The target is a polyketide cyclase from Geobacteraceae.

Target sequence: MLTTSLKTVVHAQLDTVWNLLLDRIEHPQLYDSRVNESRVLERFPDGVIREMRMDGLLIRERITVEDEHWTIHSELLEHPDYVGTIDTQVLGTSTQNPMAPLHLDIKLMLEMKEGHREGTVRPDQFLEDSFNDELERIKRKAEELEKVA

Starting binder sequence: MSEEEIAELLEKLEEALRKRPELFTEFEARALRDAIEALRKGEEIEPYIIKALRRKLRKVEAQ

The predicted pose of the binder on its target:
Amino acid sequence: MLTTSLKTVVHAQLDTVWNLLLDRIEHPQLYDSRVNESRVLERFPDGVIREMRMDGLLIRERITVEDEHWTIHSELLEHPDYVGTIDTQVLGTSTQNPMAPLHLDIKLMLEMKEGHREGTVRPDQFLEDSFNDELERIKRKAEELEKVA
Amino acid sequence: MSEEEIAELLEKLEEALRKRPELFTEFEARALRDAIEALRKGEEIEPYIIKALRRKLRKVEAQ
């Protein structure tokens, strides 16, 4: 079980960051250059089933939006290497100190599939690097928007 | 929200986008246009999208 938390500090307002996370649901190619295509297979009141190709590999996720916790929850329905979940959460949304910057957290709870492709040595580090790149891109987008406003 | 209330929300946001485009990010404008298209097609718009758009309208109207 790979259980890890990737975090960054974001100097932007909650609505700005949250709207980026919502946009990423249906437009992941704008947040990760490895995404070649993406489509929504099914819609629910609380989210979607999304299918995308990343470096040619098929990934299907059940994405759930948890508004009360500022969390986007993803369950991997199909992935070439992993099963499990990915949670993206905005933290520091308390009114206790509204001047404090926000934290954007990606929590991975993944396991390598039995009988996954042989010869894969360290896919967990590769995966973490990919999510760190995405976090940084979201951070930069959000902070650039705040500078212009 | 009723379909009429959703339509009114989207109309107000569309007008605001037209008059004050600097108040909208590219992704906010995209979300609005996607919602307008969904309504035109008679498709349901997810409640979390409606909530996000309502928050945006409140912010725009406060300016």

All structures and effects on binding described here come from computational prediction, and none is measured.

Trial 1 takes the starting binder as the template. With p.Glu46Gly and p.Arg58Glu, the binder's predicted hold on the target loosens greatly. In the template, loop residue Glu46 forms a salt bridge with target Arg43 but lies near the like-charged target Glu26, while Arg58 in helix 3 has no lasting contact. The variant has no reliable bound position. A more flexible loop or the added negative charge on helix 3 could be responsible.

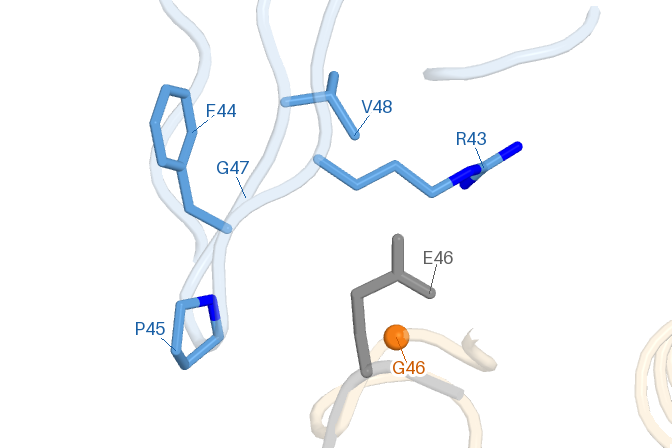
The site of p.Glu46Gly, with the old side chain in gray, the new residue in orange, and target residues including Arg43, Phe44 and Pro45 in blue. Each close-up shows one of several predicted models, with close polar atoms joined by dashes; the text follows the consensus of the predictions, so the two can differ.

In trial 2, the p.Phe27Val and p.Tyr48Lys variant is set against the template, and its predicted binding is far inferior. Binder Phe27 in helix 2 rests against target Asn19, Leu20, Asp23 and Leu145, and binder Tyr48 in helix 3 against target Leu22, Pro45, Asp46, Gly47 and Val65. Without these rings no dependable complex emerges, plausibly because packing is lost and a charge enters a partly nonpolar site.

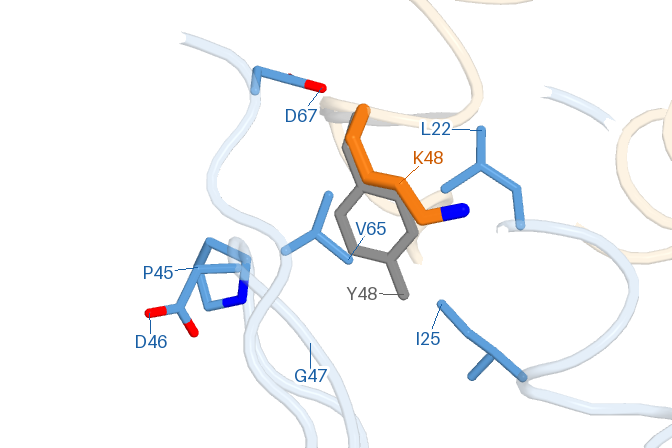
The p.Tyr48Lys replacement, overlaid on the template's pose, near target Leu22, Pro45, Asp46, Gly47 and Val65.

In trial 3, p.Ala38Val and p.Ile49Met are expected to leave the binder better able to bind. In helix 2, Val38 reaches target Arg43, which the smaller alanine does not. Position 49 in helix 3 has no lasting contact before or after. Binder Asp34 gains a hydrogen bond to target His27 while approaching the acidic Asp23 and Glu26. Binder Glu28 loses its hydrogen bond to target Asn19, and Tyr48 leaves target Pro45. The new packing may help, though neither replacement is tested alone. Both enter the template.

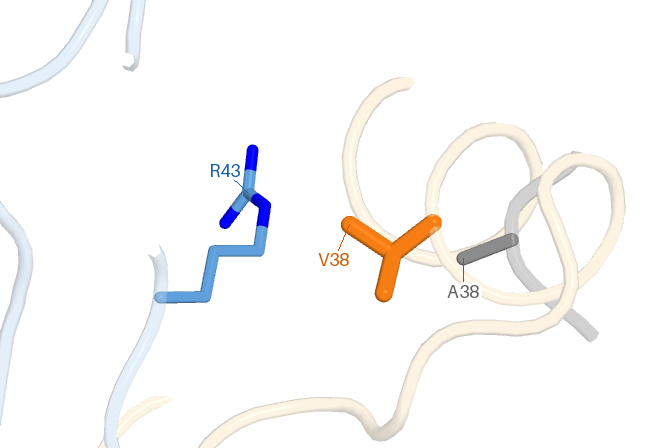
The p.Ala38Val replacement beside target Arg43.

With p.Glu46Pro in trial 4, the modelled hold tightens greatly, and the proline joins the template. It keeps the glutamate's contact with target Pro45 but sheds both the salt bridge to target Arg43 and the repulsion from target Glu26. Binder Arg30, Asp34 and Tyr48 gain packing against target Leu30, Glu26 and Pro45, respectively. Glycine also removes this charge in trial 1, albeit alongside another replacement, so proline's advantage may lie in stiffening the loop while offering a nonpolar surface.

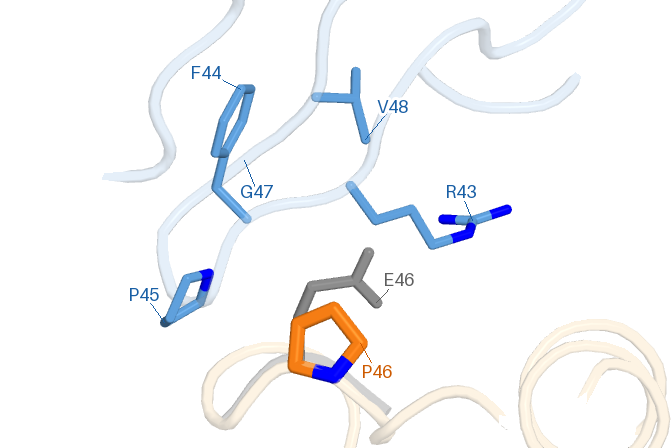
The p.Glu46Pro replacement near target Arg43, Phe44 and Pro45.

Trial 5 compares the p.Phe27Asn and p.Glu37Arg variant with the template, and its computed binding is superior. Binder Asn27 still meets target Leu20 and Asp23 but gives up Asn19 and Leu145, and binder Arg55 parts from target Trp70. Position 37 in helix 2 has no persistent contact either way. The contacts do not explain the gain, although a less negative helix might suit the acidic target surface nearby. Both replacements are carried forward.

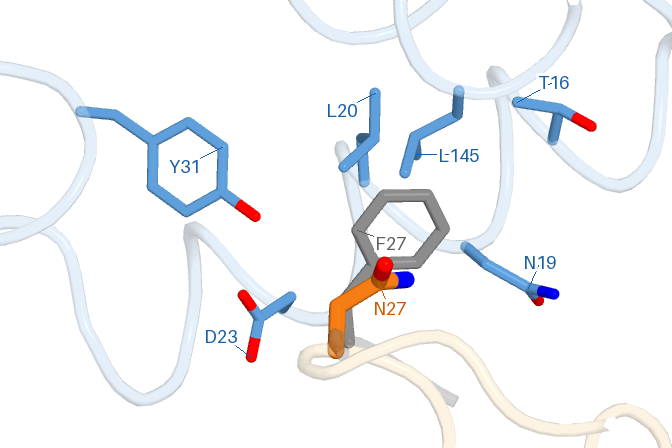
The p.Phe27Asn replacement among target Asn19, Leu20, Asp23 and Leu145.

In trial 6, p.Asn27Tyr and p.Tyr48Phe are predicted to leave the binder less able to bind. Tyr27 recovers contact with target Leu145. Phe48 loses target Leu22 but gains target Val48 and a backbone-to-backbone hydrogen bond with target Pro45. Other contacts form with target Asn19 and Asp67, while binder Arg30 and Asp34 lose their packing against target Leu30 and Glu26. These losses may outweigh the gains, but neither replacement can be singled out.

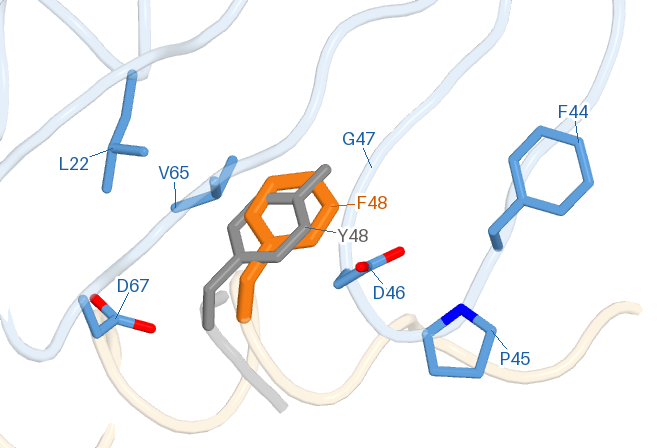
The p.Tyr48Phe replacement among target Leu22, Pro45, Asp46, Gly47 and Val65.

With p.Tyr48Ser alone in trial 7, the predicted hold loosens sharply. The template's tyrosine lies against target Leu22, Asp46, Gly47 and Val65, whereas the serine variant cannot be placed reliably. Serine retains a hydroxyl but has little bulk, which suggests that this site needs the ring's broad surface.

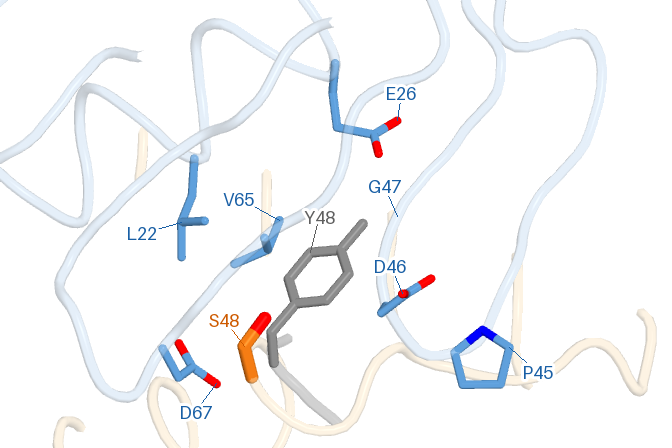
The p.Tyr48Ser replacement, overlaid on the template's pose, near target Leu22, Asp46, Gly47 and Val65.

In trial 8, the p.Glu28Arg and p.Met49Glu variant is weighed against the template, and its modelled binding is far inferior. Binder Glu28 in helix 2 only grazes target Asn19, as binder Met49 does target Arg43, yet the variant has no well-defined binding mode. Such marginal contacts do not account for so large a loss.

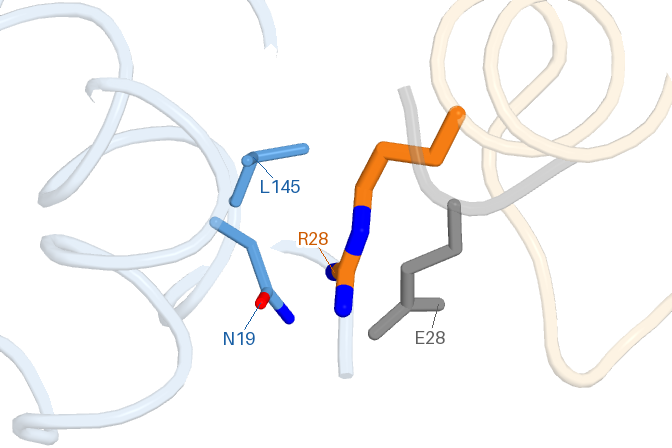
The p.Glu28Arg replacement, overlaid on the template's pose, near target Asn19 and Leu145.

In trial 9, p.Thr25Ala and p.Lys59Arg are expected to leave the binder about as able to bind, and the template stays. In the binder's loop, Ala25 touches target Leu145 as threonine does. In helix 3, the Lys59 salt bridge to target Asp15 dwindles to a glancing contact with arginine. That may cost little because binder Arg55 also pairs with Asp15.

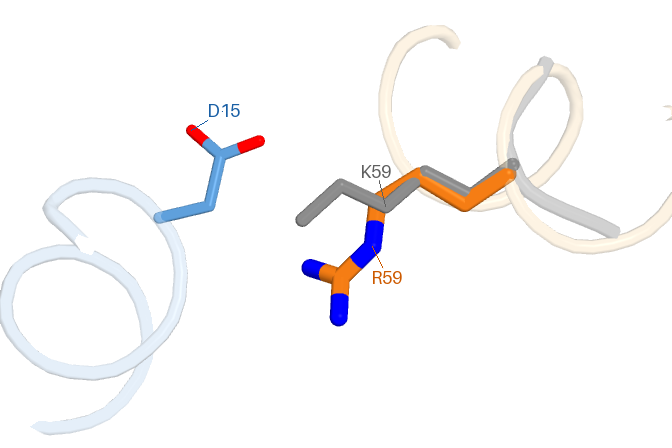
The p.Lys59Arg replacement beside target Asp15.

With p.Val38Phe and p.Lys59Glu in trial 10, the computed hold loosens. Phe38 still leans on target Arg43, but the salt bridge that binder Glu43 makes to that arginine in the template disappears. Binder Asp34 withdraws from target Glu26, and Arg55 regains target Trp70. Glu59 turns an attraction to target Asp15 into a like-charge encounter. Crowding at position 38, repulsion at position 59, or both could explain the result.

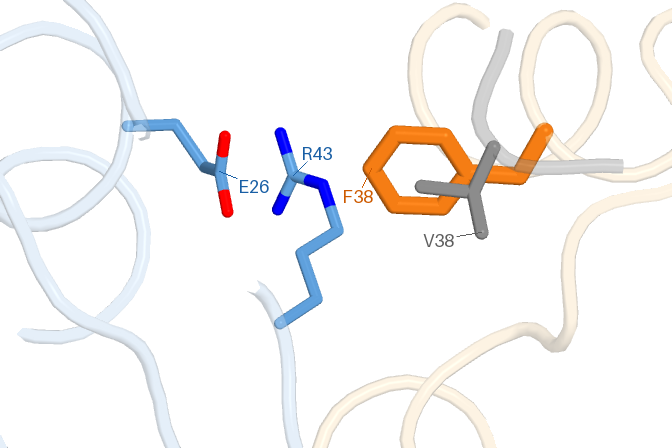
The p.Val38Phe replacement near target Glu26 and Arg43.

Trial 11 sets the p.Glu43Tyr and p.Met49Phe variant against the template, and its predicted binding is far inferior. Loop residue Tyr43 merely brushes target Arg43, where glutamate forms a salt bridge, and Phe49 loses methionine's faint contact with the same arginine. The binder also shifts on the target, perhaps because the larger side chains fit poorly in the earlier arrangement.

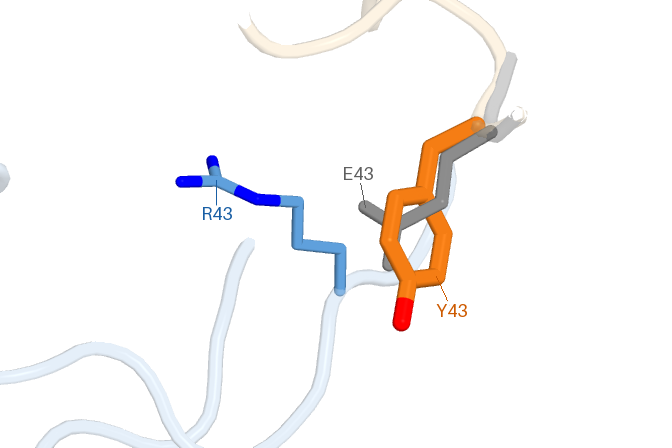
The binder's p.Glu43Tyr replacement beside target Arg43.

In trial 12, p.Tyr48Ala and p.Lys59Asn are predicted to leave the binder much less able to bind. They remove the ring that meets target Leu22 and Val65 and the charge that pairs with target Asp15, and no credible complex remains. Given the serine result in trial 7, losing the ring is probably sufficient.

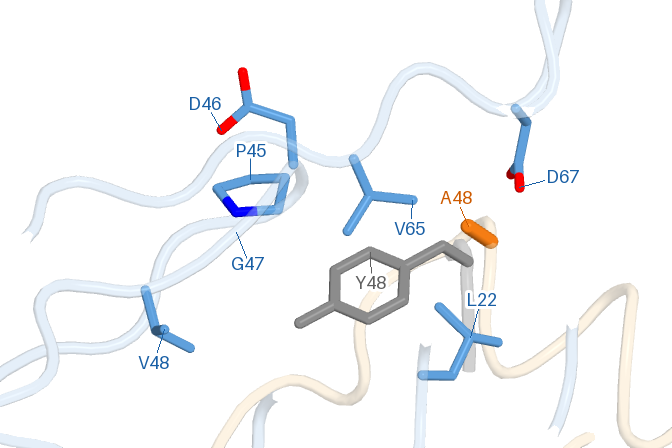
The p.Tyr48Ala replacement, overlaid on the template's pose, near target Leu22, Asp46, Gly47 and Val65.

With p.Asp34Ala and p.Lys51Tyr in trial 13, the modelled hold loosens greatly. In the template, Asp34 in helix 2 sits against target Glu26 and His27 and hydrogen bonds to the histidine, while Lys51 in helix 3 forms a salt bridge with target Asp67. The variant has no reliable placement. The aspartate's contacts may be worth more than its repulsion from nearby acids costs, or tyrosine may be too bulky at position 51.

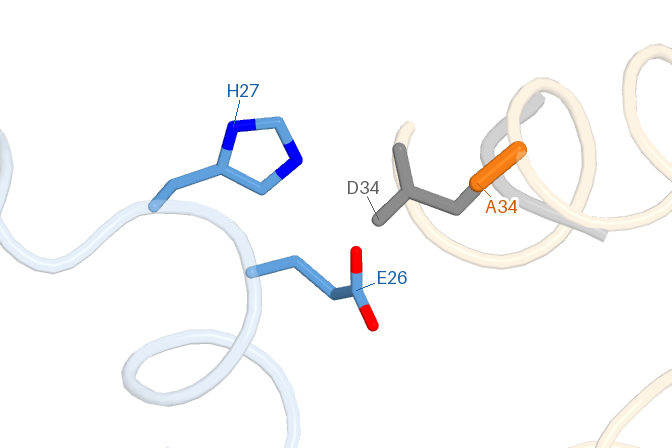
The p.Asp34Ala replacement, overlaid on the template's pose, near target Glu26 and His27.

In trial 14, the p.Glu43Ala and p.Lys51Ala variant is compared with the template, and its computed binding is essentially indistinguishable, so the template is kept. The salt bridges to target Arg43 and Asp67 vanish, while binder Arg55 picks up target Trp70. These bridges appear dispensable, so their loss alone is unlikely to explain trials 11 and 13.

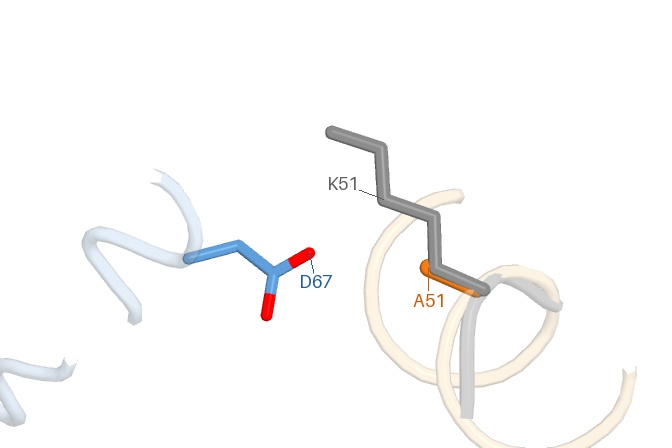
The p.Lys51Ala replacement beside target Asp67.

In trial 15, p.Asp34Glu is expected to leave the binder less able to bind. The longer side chain remains near the negative charge of target Glu26 but loses its packing and the hydrogen bond to target His27. Binder Arg30 leaves target Leu30, and binder Val38 and Glu43 leave target Arg43. New hydrogen bonds to target Asn19 and contact with target Trp70 apparently do not compensate. With the charge unchanged, aspartate's shorter reach seems to be what suits this site.

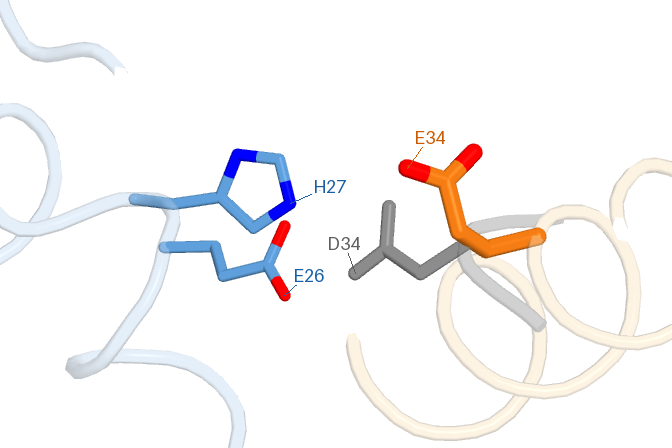
The p.Asp34Glu replacement near target Glu26 and His27.

With p.Asn27Glu and p.Arg30Gly in trial 16, the predicted hold loosens. Glu27 keeps the contacts with target Leu20 and Asp23 and adds a salt bridge to target Lys141, but brings a like charge beside Asp23. Gly30, in helix 2, forfeits arginine's salt bridge to target Asp23 and its packing against target His27 and Leu30. Both changes plausibly worsen the charge match, and glycine may also weaken the helix.

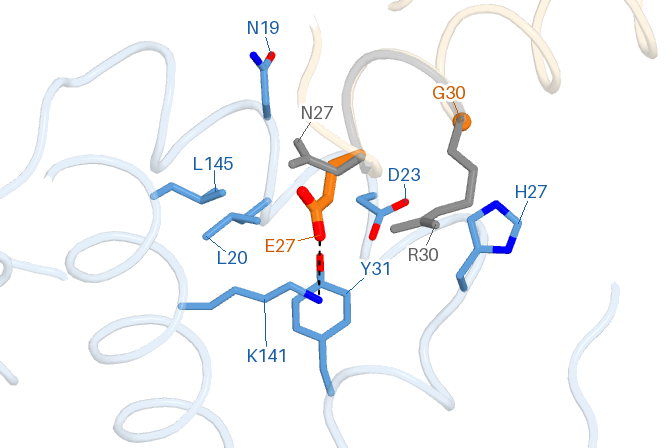
The p.Asn27Glu and p.Arg30Gly replacements near target Leu20, Asp23, His27 and Lys141.

In trial 17, the p.Arg30Ile variant is set against the template, and its modelled binding is far inferior. No dependable bound arrangement is found. Isoleucine cannot pair with target Asp23, and its short, branched side chain probably cannot lie along target His27 and Leu30 as arginine does. The glycine variant in trial 16 suffers less, so either isoleucine's shape adds a penalty or the accompanying binder Glu27 cushions that loss.

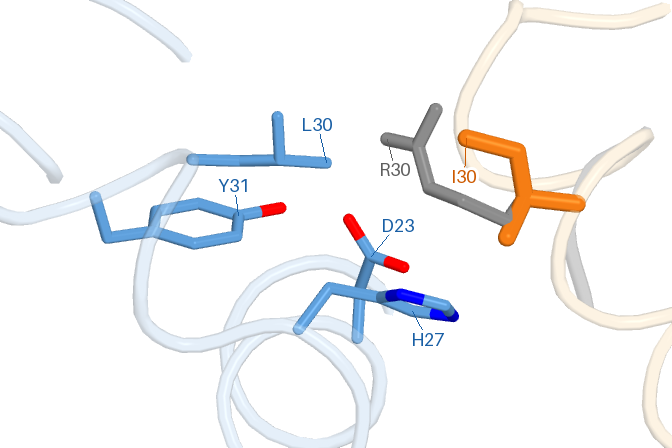
The p.Arg30Ile replacement, overlaid on the template's pose, near target Asp23, His27, Leu30 and Tyr31.

The best design is the template from trial 5, which carries p.Phe27Asn, p.Glu37Arg, p.Ala38Val, p.Glu46Pro and p.Ile49Met and is predicted to bind far better than the starting binder.

Final binder sequence: MSEEEIAELLEKLEEALRKRPELFTENEARALRDAIRVLRKGEEIPPYMIKALRRKLRKVEAQ

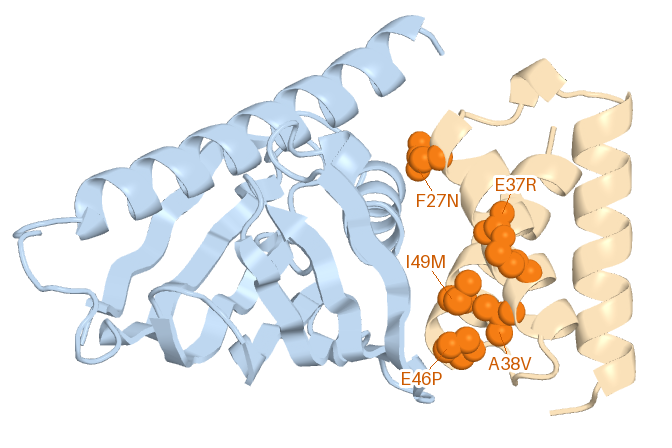
The whole final complex, with the target in pale blue, the binder in pale orange, and side chains that differ from the start as orange spheres.

The predictions favor a binder built around Tyr48, Arg30 and Asp34. Position 48 calls for a large aromatic side chain against target Leu22, Asp46, Gly47 and Val65. Position 30 suits a long, positive side chain that pairs with target Asp23 and lies along His27 and Leu30, and position 34 a short hydrogen-bonding partner for target His27. Proline at binder position 46, beside target Pro45, gives the only gain traced to a single replacement. Binder Val38 with Met49, and Asn27 with Arg37, are favored as pairs.

The salt bridges from binder positions 43, 51 and 59 appear less important. The predictions argue against a small or charged residue at position 48, isoleucine at 30 and glutamate at 34. On the less certain evidence of paired replacements, they also discourage glycine at 30 or 46, aromatic residues at 38, 43, 49 or 51, and new negative charges facing target Asp15 or Asp23.